# One Minibinder, Many Substitutions: Reading an Interface on an SLH Domain-Containing Protein

The target is an SLH domain-containing protein from Spirochaetota, and the binder is a 70-residue minibinder.

Target sequence: MKKLTVILLLSGFSAVLWGQSNVFLDSFLEKDSADTGTSLLLLAQSLEELPLDAAPEDGYNWALEQDFAKYVETKSVDEPISLGLYYLALLKSYGVKGGLWFNWIGTPRQAVNEAAYMGYLDPSSLFYTRTMTPEEVLSAISYISADNYGGRK

Starting binder sequence, the first parent: MSELLEKIKKLLESEKLDFEQYSSIFFLLVALVRIARDSGGGFSKEERREILTLFFRALLAFRKARKEAQ

Every structure and every outcome here comes from a structure prediction model; no assay has measured any of it.

## 1. Positions 13, 48 and 59

What happens when aspartate replaces Glu13 on the binder's helix 1, while on helix 3 aspartate replaces Arg48 and serine replaces Leu59? The predicted effect is strongly negative, and the parent stays as it is. In the parent, Glu13 rests against the target's Trp18, Arg48 forms a salt bridge with the target's Glu135, and Leu59 covers Ser46 and Ser145. The model finds no reliable placement for the variant, so its new contacts can't be read. One likely factor is charge: Asp48 would bring a negative group towards the negative Glu135.

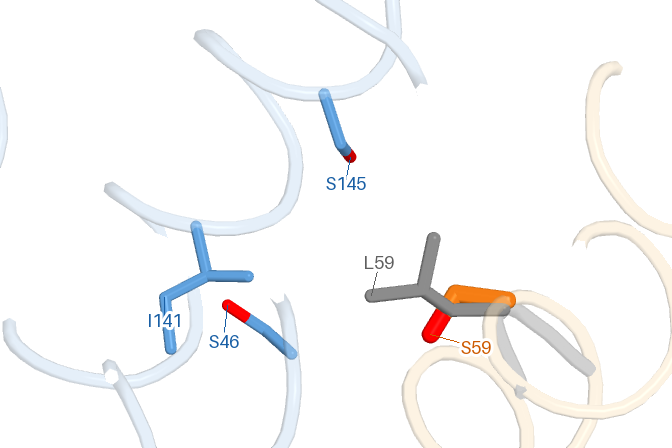
Serine in place of Leu59, with the variant laid onto the earlier design's pose: old side chain gray, new one orange, and target residues Ser46, Ile141 and Ser145 blue. Each close-up shows one of several predicted models, with close polar atoms joined by dashes; the description keeps to bonds found in a majority of the models.

## 2. Positions 49, 55 and 56

Helix 3 now takes three substitutions: lysine in place of Arg49, leucine in place of Phe55 and proline in place of Phe56. Does the helix still hold its place? This variant scores far below the parent, which is kept. Parent Phe56 reaches the target's Leu25, Leu42, Gln45, Ser46 and Leu138, Phe55 touches Ile141 and Ser142, and Arg49 hydrogen-bonds to the backbone of Leu29. Again the variant has no dependable pose. Proline tends to break helices, so Pro56 probably disturbs more than its own contacts, though the three changes can't be separated.

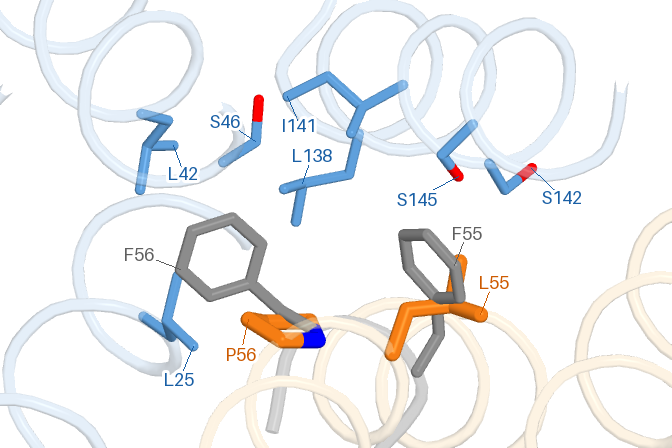
Proline in place of Phe56 and leucine in place of Phe55, with the variant laid onto the earlier design's pose, near target residues Leu25, Leu42, Leu138 and Ile141.

## 3. Positions 13, 37 and 49

Suppose isoleucine replaces Glu13 on helix 1, lysine replaces Arg37 on helix 2, and phenylalanine replaces Arg49 on helix 3. Is the exchange worthwhile? It is predicted to weaken binding by a large margin, and the parent remains. Lys37 keeps contact with the target's Tyr120 and Tyr143 and gains a salt bridge with Asp147, but loses Arg37's hydrogen bonds to the backbone of Gly119 and Tyr120. Ile13 no longer holds Trp18, and Phe49 leaves Leu29 and Glu30 for Glu135. The binder also shifts, and Phe26 and Phe27 lose their target contacts. An aromatic ring at 49 probably suits this acidic edge poorly, since it can't offer a positive charge.

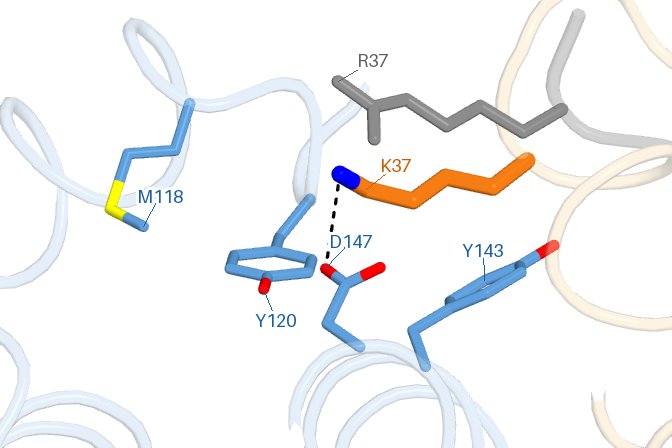
Lysine in place of Arg37, with the old binder laid onto the new pose, near target residues Met118, Tyr120, Tyr143 and Asp147.

## 4. Positions 26 and 55

Two phenylalanines are replaced together: methionine goes in for Phe26 on helix 2, and leucine for Phe55 on helix 3. Can flexible or branched greasy side chains stand in for the rings? The modelled interaction becomes much weaker, and the parent carries on. Phe26 rests on the target's Ser145 and Ala146, and Phe55 on Ile141 and Ser142. With both replaced, the model can't settle on a pose. Both substitutes are hydrophobic, so the loss of broad, flat aromatic surface is the likelier problem; which position matters more is unclear.

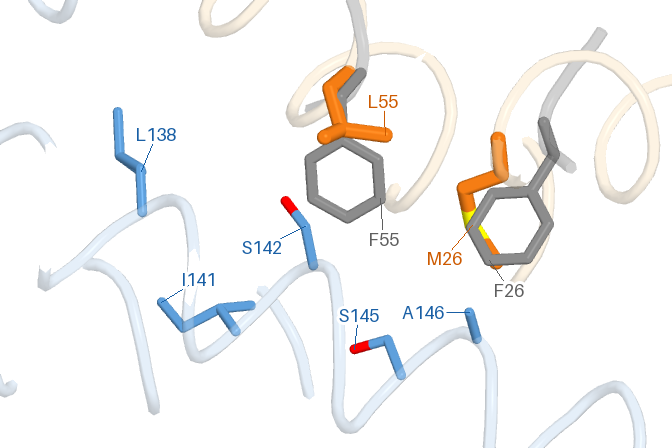
Methionine in place of Phe26 and leucine in place of Phe55, near target residues Leu138, Ile141, Ser142, Ser145 and Ala146.

## 5. Positions 49 and 63

On helix 3, what if two arginines give way, with leucine in place of Arg49 and tyrosine in place of Arg63? The variant is expected to show reduced affinity, and the parent is retained. Tyr63 does well locally: it keeps the hydrogen bond to the backbone of the target's Ser46, still touches Glu48, and adds a hydrogen bond to Tyr149. Leu49, however, drops Leu29 and Glu30 and meets Glu135 instead. The pose moves, and Phe26 and Phe27 come away from the target. Uncharged leucine is probably a poor partner for the acidic residues around position 49.

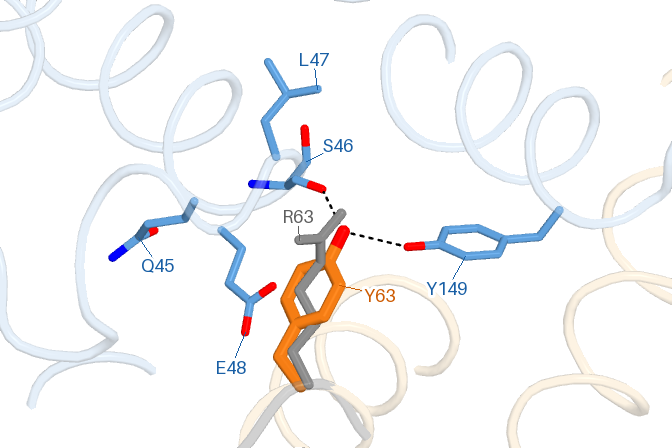
Tyrosine in place of Arg63, with the old binder laid onto the new pose, near target residues Gln45, Ser46, Leu47, Glu48 and Tyr149.

## 6. Positions 59 and 64

Further along helix 3, glutamate replaces Leu59 and isoleucine replaces Lys64. Could a new polar contact and a new greasy one help each other? The predicted effect is heavily negative, so neither substitution is carried forward. Both do find partners: Glu59 hydrogen-bonds to the target's Ser145 and touches Tyr149, while Ile64 reaches Phe13 where Lys64 had only grazed Glu48. Yet the pose shifts and the contacts of Phe26 and Phe27 disappear. Perhaps burying a charge at 59 costs more than its hydrogen bond returns.

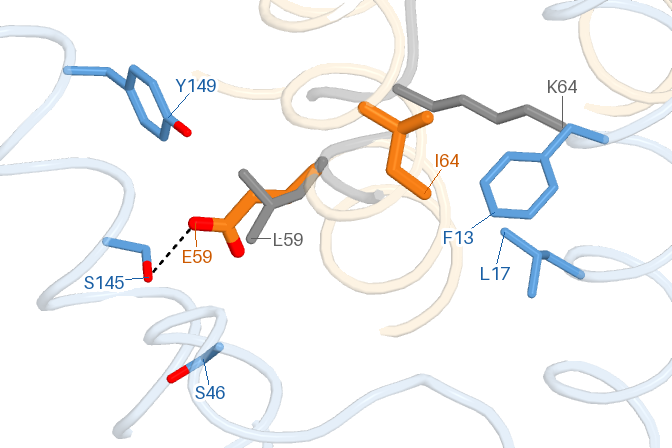
Glutamate in place of Leu59 and isoleucine in place of Lys64, with the old binder laid onto the new pose, near target residues Phe13, Leu17, Ser46, Ser145 and Tyr149.

## 7. Positions 48 and 55

Helix 3 receives two conservative-looking changes, lysine in place of Arg48 and tyrosine in place of Phe55. Is keeping the charge and the ring enough? Not by this model, which places the variant below the parent. Tyr55 gains hydrogen bonds to the target's Ser145 and to the backbone of Ala146, but gives up Ile141. Lys48 loses the salt bridge with Glu135 and finds no lasting partner. Phe26 and Phe27 again lose their contacts as the binder moves. The added hydroxyl may fit badly in a spot that had held a purely greasy ring.

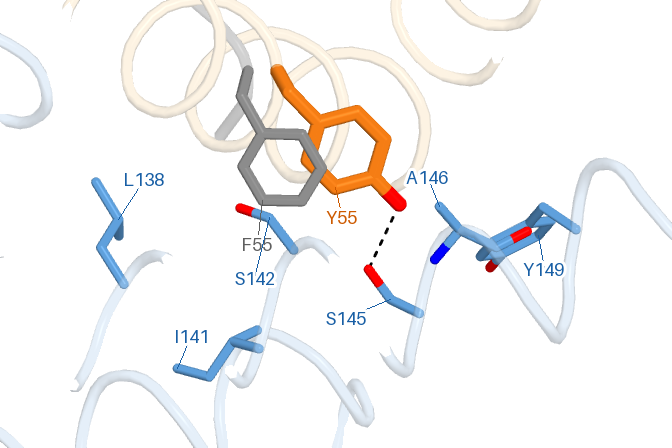
Tyrosine in place of Phe55, near target residues Leu138, Ile141, Ser142, Ser145, Ala146 and Tyr149.

## 8. Positions 60 and 66

Would slimmer valine in place of Leu60, with methionine in place of Arg66, change anything on helix 3? Hardly: the variant scores level with the parent, which is kept. Val60 still touches the target's Leu52, as Leu60 does, and neither Arg66 nor Met66 has a stable target contact. Position 60 seems to need only a modest hydrophobic side chain, which would explain the small effect.

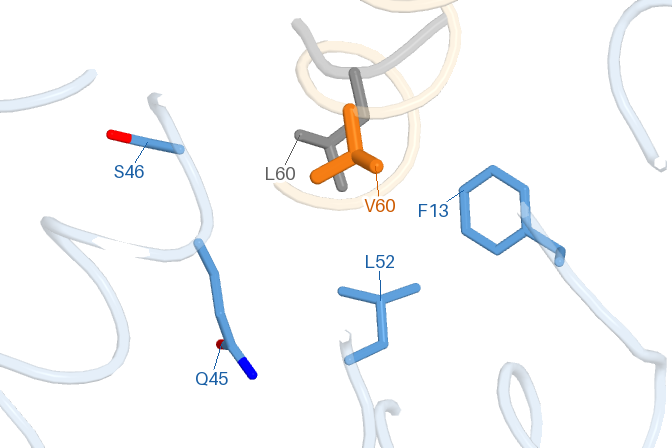
Valine in place of Leu60, near target residues Phe13, Gln45, Ser46 and Leu52.

## 9. Positions 59 and 66

Position 59 returns with threonine in place of Leu59, joined by glutamate in place of Arg66. Does a small, partly polar side chain serve here? The variant is predicted to bind far less well, and the parent survives. Thr59 only grazes the target's Ser46 and Ser145, which Leu59 covers properly, and Glu66 scarcely meets Tyr149. Phe26 and Phe27 also lose Ala146. Threonine is probably too short to fill the space, although Glu66 may share the blame.

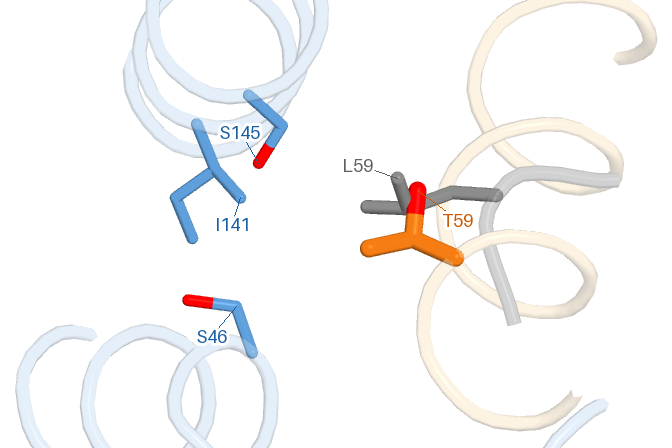
Threonine in place of Leu59, near target residues Ser46, Ile141 and Ser145.

## 10. Positions 49 and 53

One turn apart on helix 3, lysine replaces Arg49 and isoleucine replaces Thr53. What does this pair do? It is predicted to strengthen binding, so both substitutions pass into a new parent. Arg49 had held the backbone of the target's Leu29; Lys49 instead forms salt bridges with Asp26 and Glu30. Thr53 touched only Leu25, whereas Ile53 reaches Asn22, Leu25, Asp26 and Leu29. A greasier side chain beside two leucines, and a positive one beside two acids, plausibly explain the gain, though not in what shares. One blemish is the binder's Glu46, now near the like-charged Glu30.

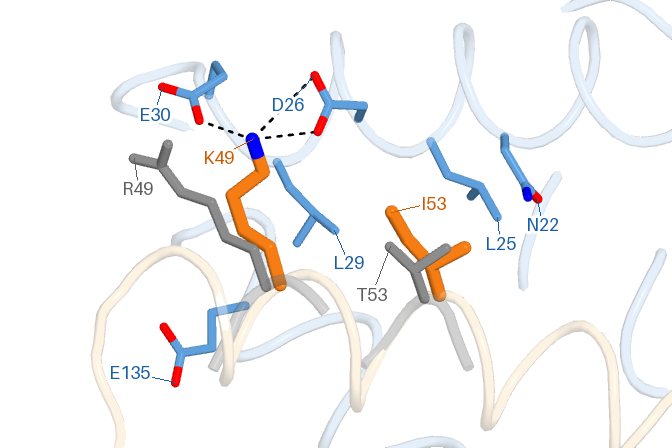
Lysine in place of Arg49 and isoleucine in place of Thr53, near target residues Asn22, Leu25, Asp26, Leu29, Glu30 and Glu135.

## 11. Positions 30 and 55

With that parent, asparagine replaces Val30 on helix 2 and tryptophan replaces Phe55 on helix 3. Does a larger ring do more? The modelled interaction gets weaker, and the parent stands. Trp55 keeps the target's Ile141 and Ser142 and adds Leu138, while Asn30 keeps Ala146 and gains a hydrogen bond to Ser142. But Phe56 loses Leu138 and Leu59 loses Ser145. Tryptophan's bulk may be crowding its neighbours.

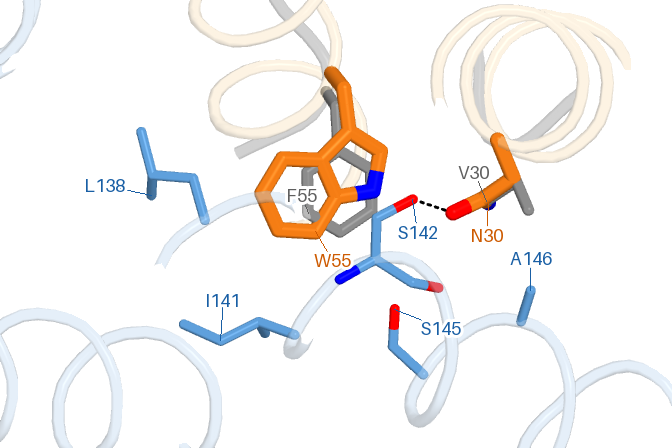
Tryptophan in place of Phe55 and asparagine in place of Val30, near target residues Leu138, Ile141, Ser142, Ser145 and Ala146.

## 12. Positions 12 and 57

Glutamate now replaces Leu12 on helix 1, and glycine replaces Arg57 on helix 3. How well does the binder manage without these side chains? Its expected affinity is greatly reduced, and the parent is unchanged. Leu12 and Arg57 both lie against the target's Trp18, and Arg57 also hydrogen-bonds to Ser21. Glu12 turns to Ser14 instead, Gly57 leaves little more than a brush with Trp18, and the pose shifts. Losing cover over a large aromatic residue is a likely cause.

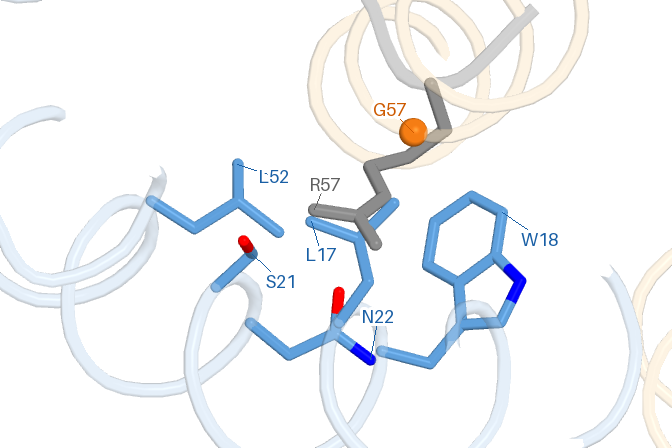
Glycine in place of Arg57, near target residues Leu17, Trp18, Ser21, Asn22 and Leu52.

## 13. Positions 47 and 57

And if position 57 receives asparagine in place of Arg57, alongside isoleucine in place of Glu47? This variant scores above the parent and replaces it, carrying both substitutions forward. Asn57 still touches the target's Trp18 and trades the hydrogen bond to Ser21 for one to Asn22. Position 47 has no steady target contact before or after. A compact polar side chain probably suits position 57, but the contacts don't show how much Ile47 contributes.

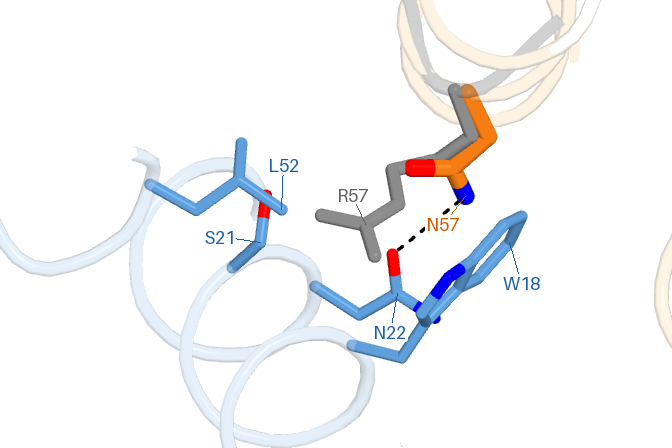
Asparagine in place of Arg57, near target residues Trp18, Ser21, Asn22 and Leu52.

## 14. Positions 45, 46 and 59

Helix 3 takes glutamine in place of Lys45, methionine in place of Glu46 and lysine in place of Leu59. Does removing Glu46's awkward charge pay off? Not in this company: the predicted effect is strongly negative, and the parent stays. Gln45 loses the salt bridge with the target's Glu30, and Lys49 loses its own with Asp26. Lys59 touches Ser46, Ile141 and Ser145 and hydrogen-bonds to Ser145, so contacts alone don't condemn it. The lost charge pairing is one plausible reason; the merit of Met46 remains unknown.

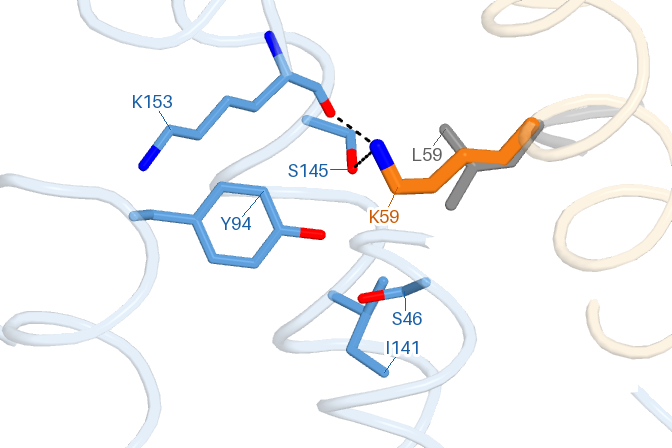
Lysine in place of Leu59, near target residues Ser46, Tyr94, Ile141, Ser145 and Lys153.

## 15. Positions 26 and 63

What follows from proline in place of Phe26 on helix 2 and glycine in place of Arg63 on helix 3? Binding is predicted to weaken greatly, and the parent is kept. Pro26 has no stable contact where Phe26 covers the target's Ser145 and Ala146. Gly63 merely skims Glu48, losing Arg63's hydrogen bond to the backbone of Ser46. The pose shifts, and Lys45 loses its salt bridge with Glu30. Both replacements remove side-chain reach and tend to disfavor helix, a likely double cost.

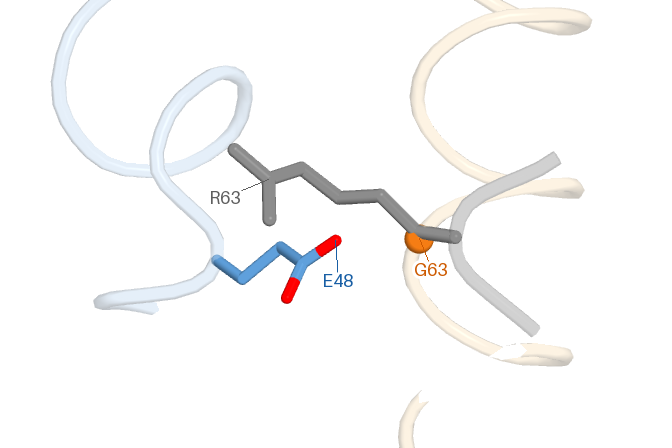
Glycine in place of Arg63, with the old binder laid onto the new pose, near target residue Glu48.

## 16. Positions 59, 66 and 67

Late in helix 3, tyrosine replaces both Leu59 and Arg66, and arginine replaces Lys67. Can position 59 take a large ring? The variant is expected to have enhanced affinity, and all three substitutions are kept. Tyr59 touches the target's Ser46, Ile141, Ser145 and Tyr149 and hydrogen-bonds to Tyr94. Tyr66 stays against Tyr149, and Arg67 preserves the salt bridge with Glu48. Phe27 loses Ala146 and Arg63 its hydrogen bond to Ser46, so the gain isn't free. Tyrosine's size and its polar tip probably both suit position 59.

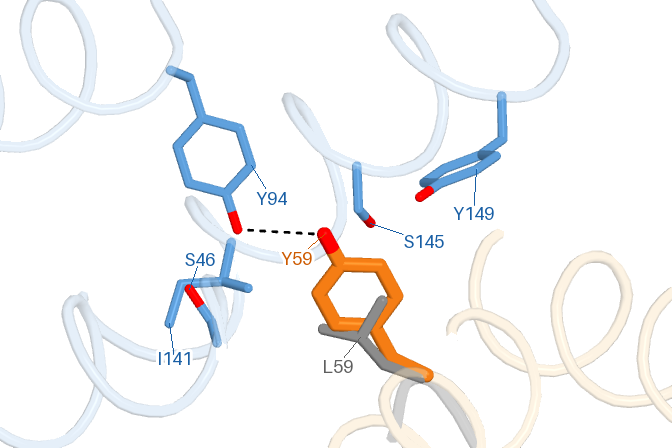
Tyrosine in place of Leu59, near target residues Ser46, Tyr94, Ile141, Ser145 and Tyr149.

## What this target wants from a binder

The last variant is the overall best, predicted to be far better than the starting design. It carries Ile47, Lys49, Ile53, Asn57, Tyr59, Tyr66 and Arg67.

Final binder sequence: MSELLEKIKKLLESEKLDFEQYSSIFFLLVALVRIARDSGGGFSKEIRKEILILFFNAYLAFRKAYREAQ

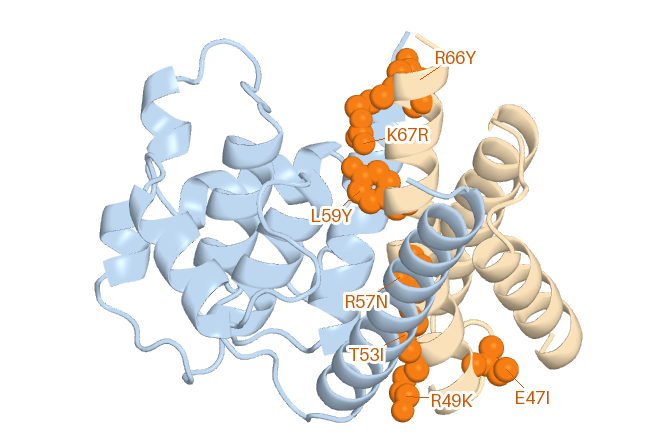
The whole final complex, with the target pale blue, the binder pale orange, and the side chains that differ from the start shown as orange spheres.

The predictions favor a greasy center on helix 3. Leu52, Ile53, Phe55 and Phe56 meet the target's Leu25, Leu29, Leu138 and Ile141. Phenylalanine is the safest choice at 55: leucine, tyrosine and tryptophan all accompany losses, though never alone. Phe26 on helix 2 also looks worth keeping, since methionine and proline both appear in much weaker variants.

Position 59 favors a large side chain that is mostly hydrophobic. Tyrosine appears in an improved variant, while serine, threonine, glutamate and lysine all appear in much poorer ones. Near the target's Trp18, Leu12 and a compact polar residue such as Asn57 seem suitable, and glycine at 57 looks risky.

Around this center, positive charges suit the target's acids: Lys45 and Lys49 face Glu30, Arg48 faces Glu135, and Arg63 and Arg67 face Glu48. At 49, leucine and phenylalanine accompany losses; lysine appears in both a failed and an improved variant, so its company matters. Arg37, which holds the backbone of Gly119, is also best left alone.

The things to avoid are negative charge beside those acids, helix-breaking residues within the contacting helices, and short side chains where broad cover is needed. Because substitutions arrive in groups, these remain leanings, not proofs.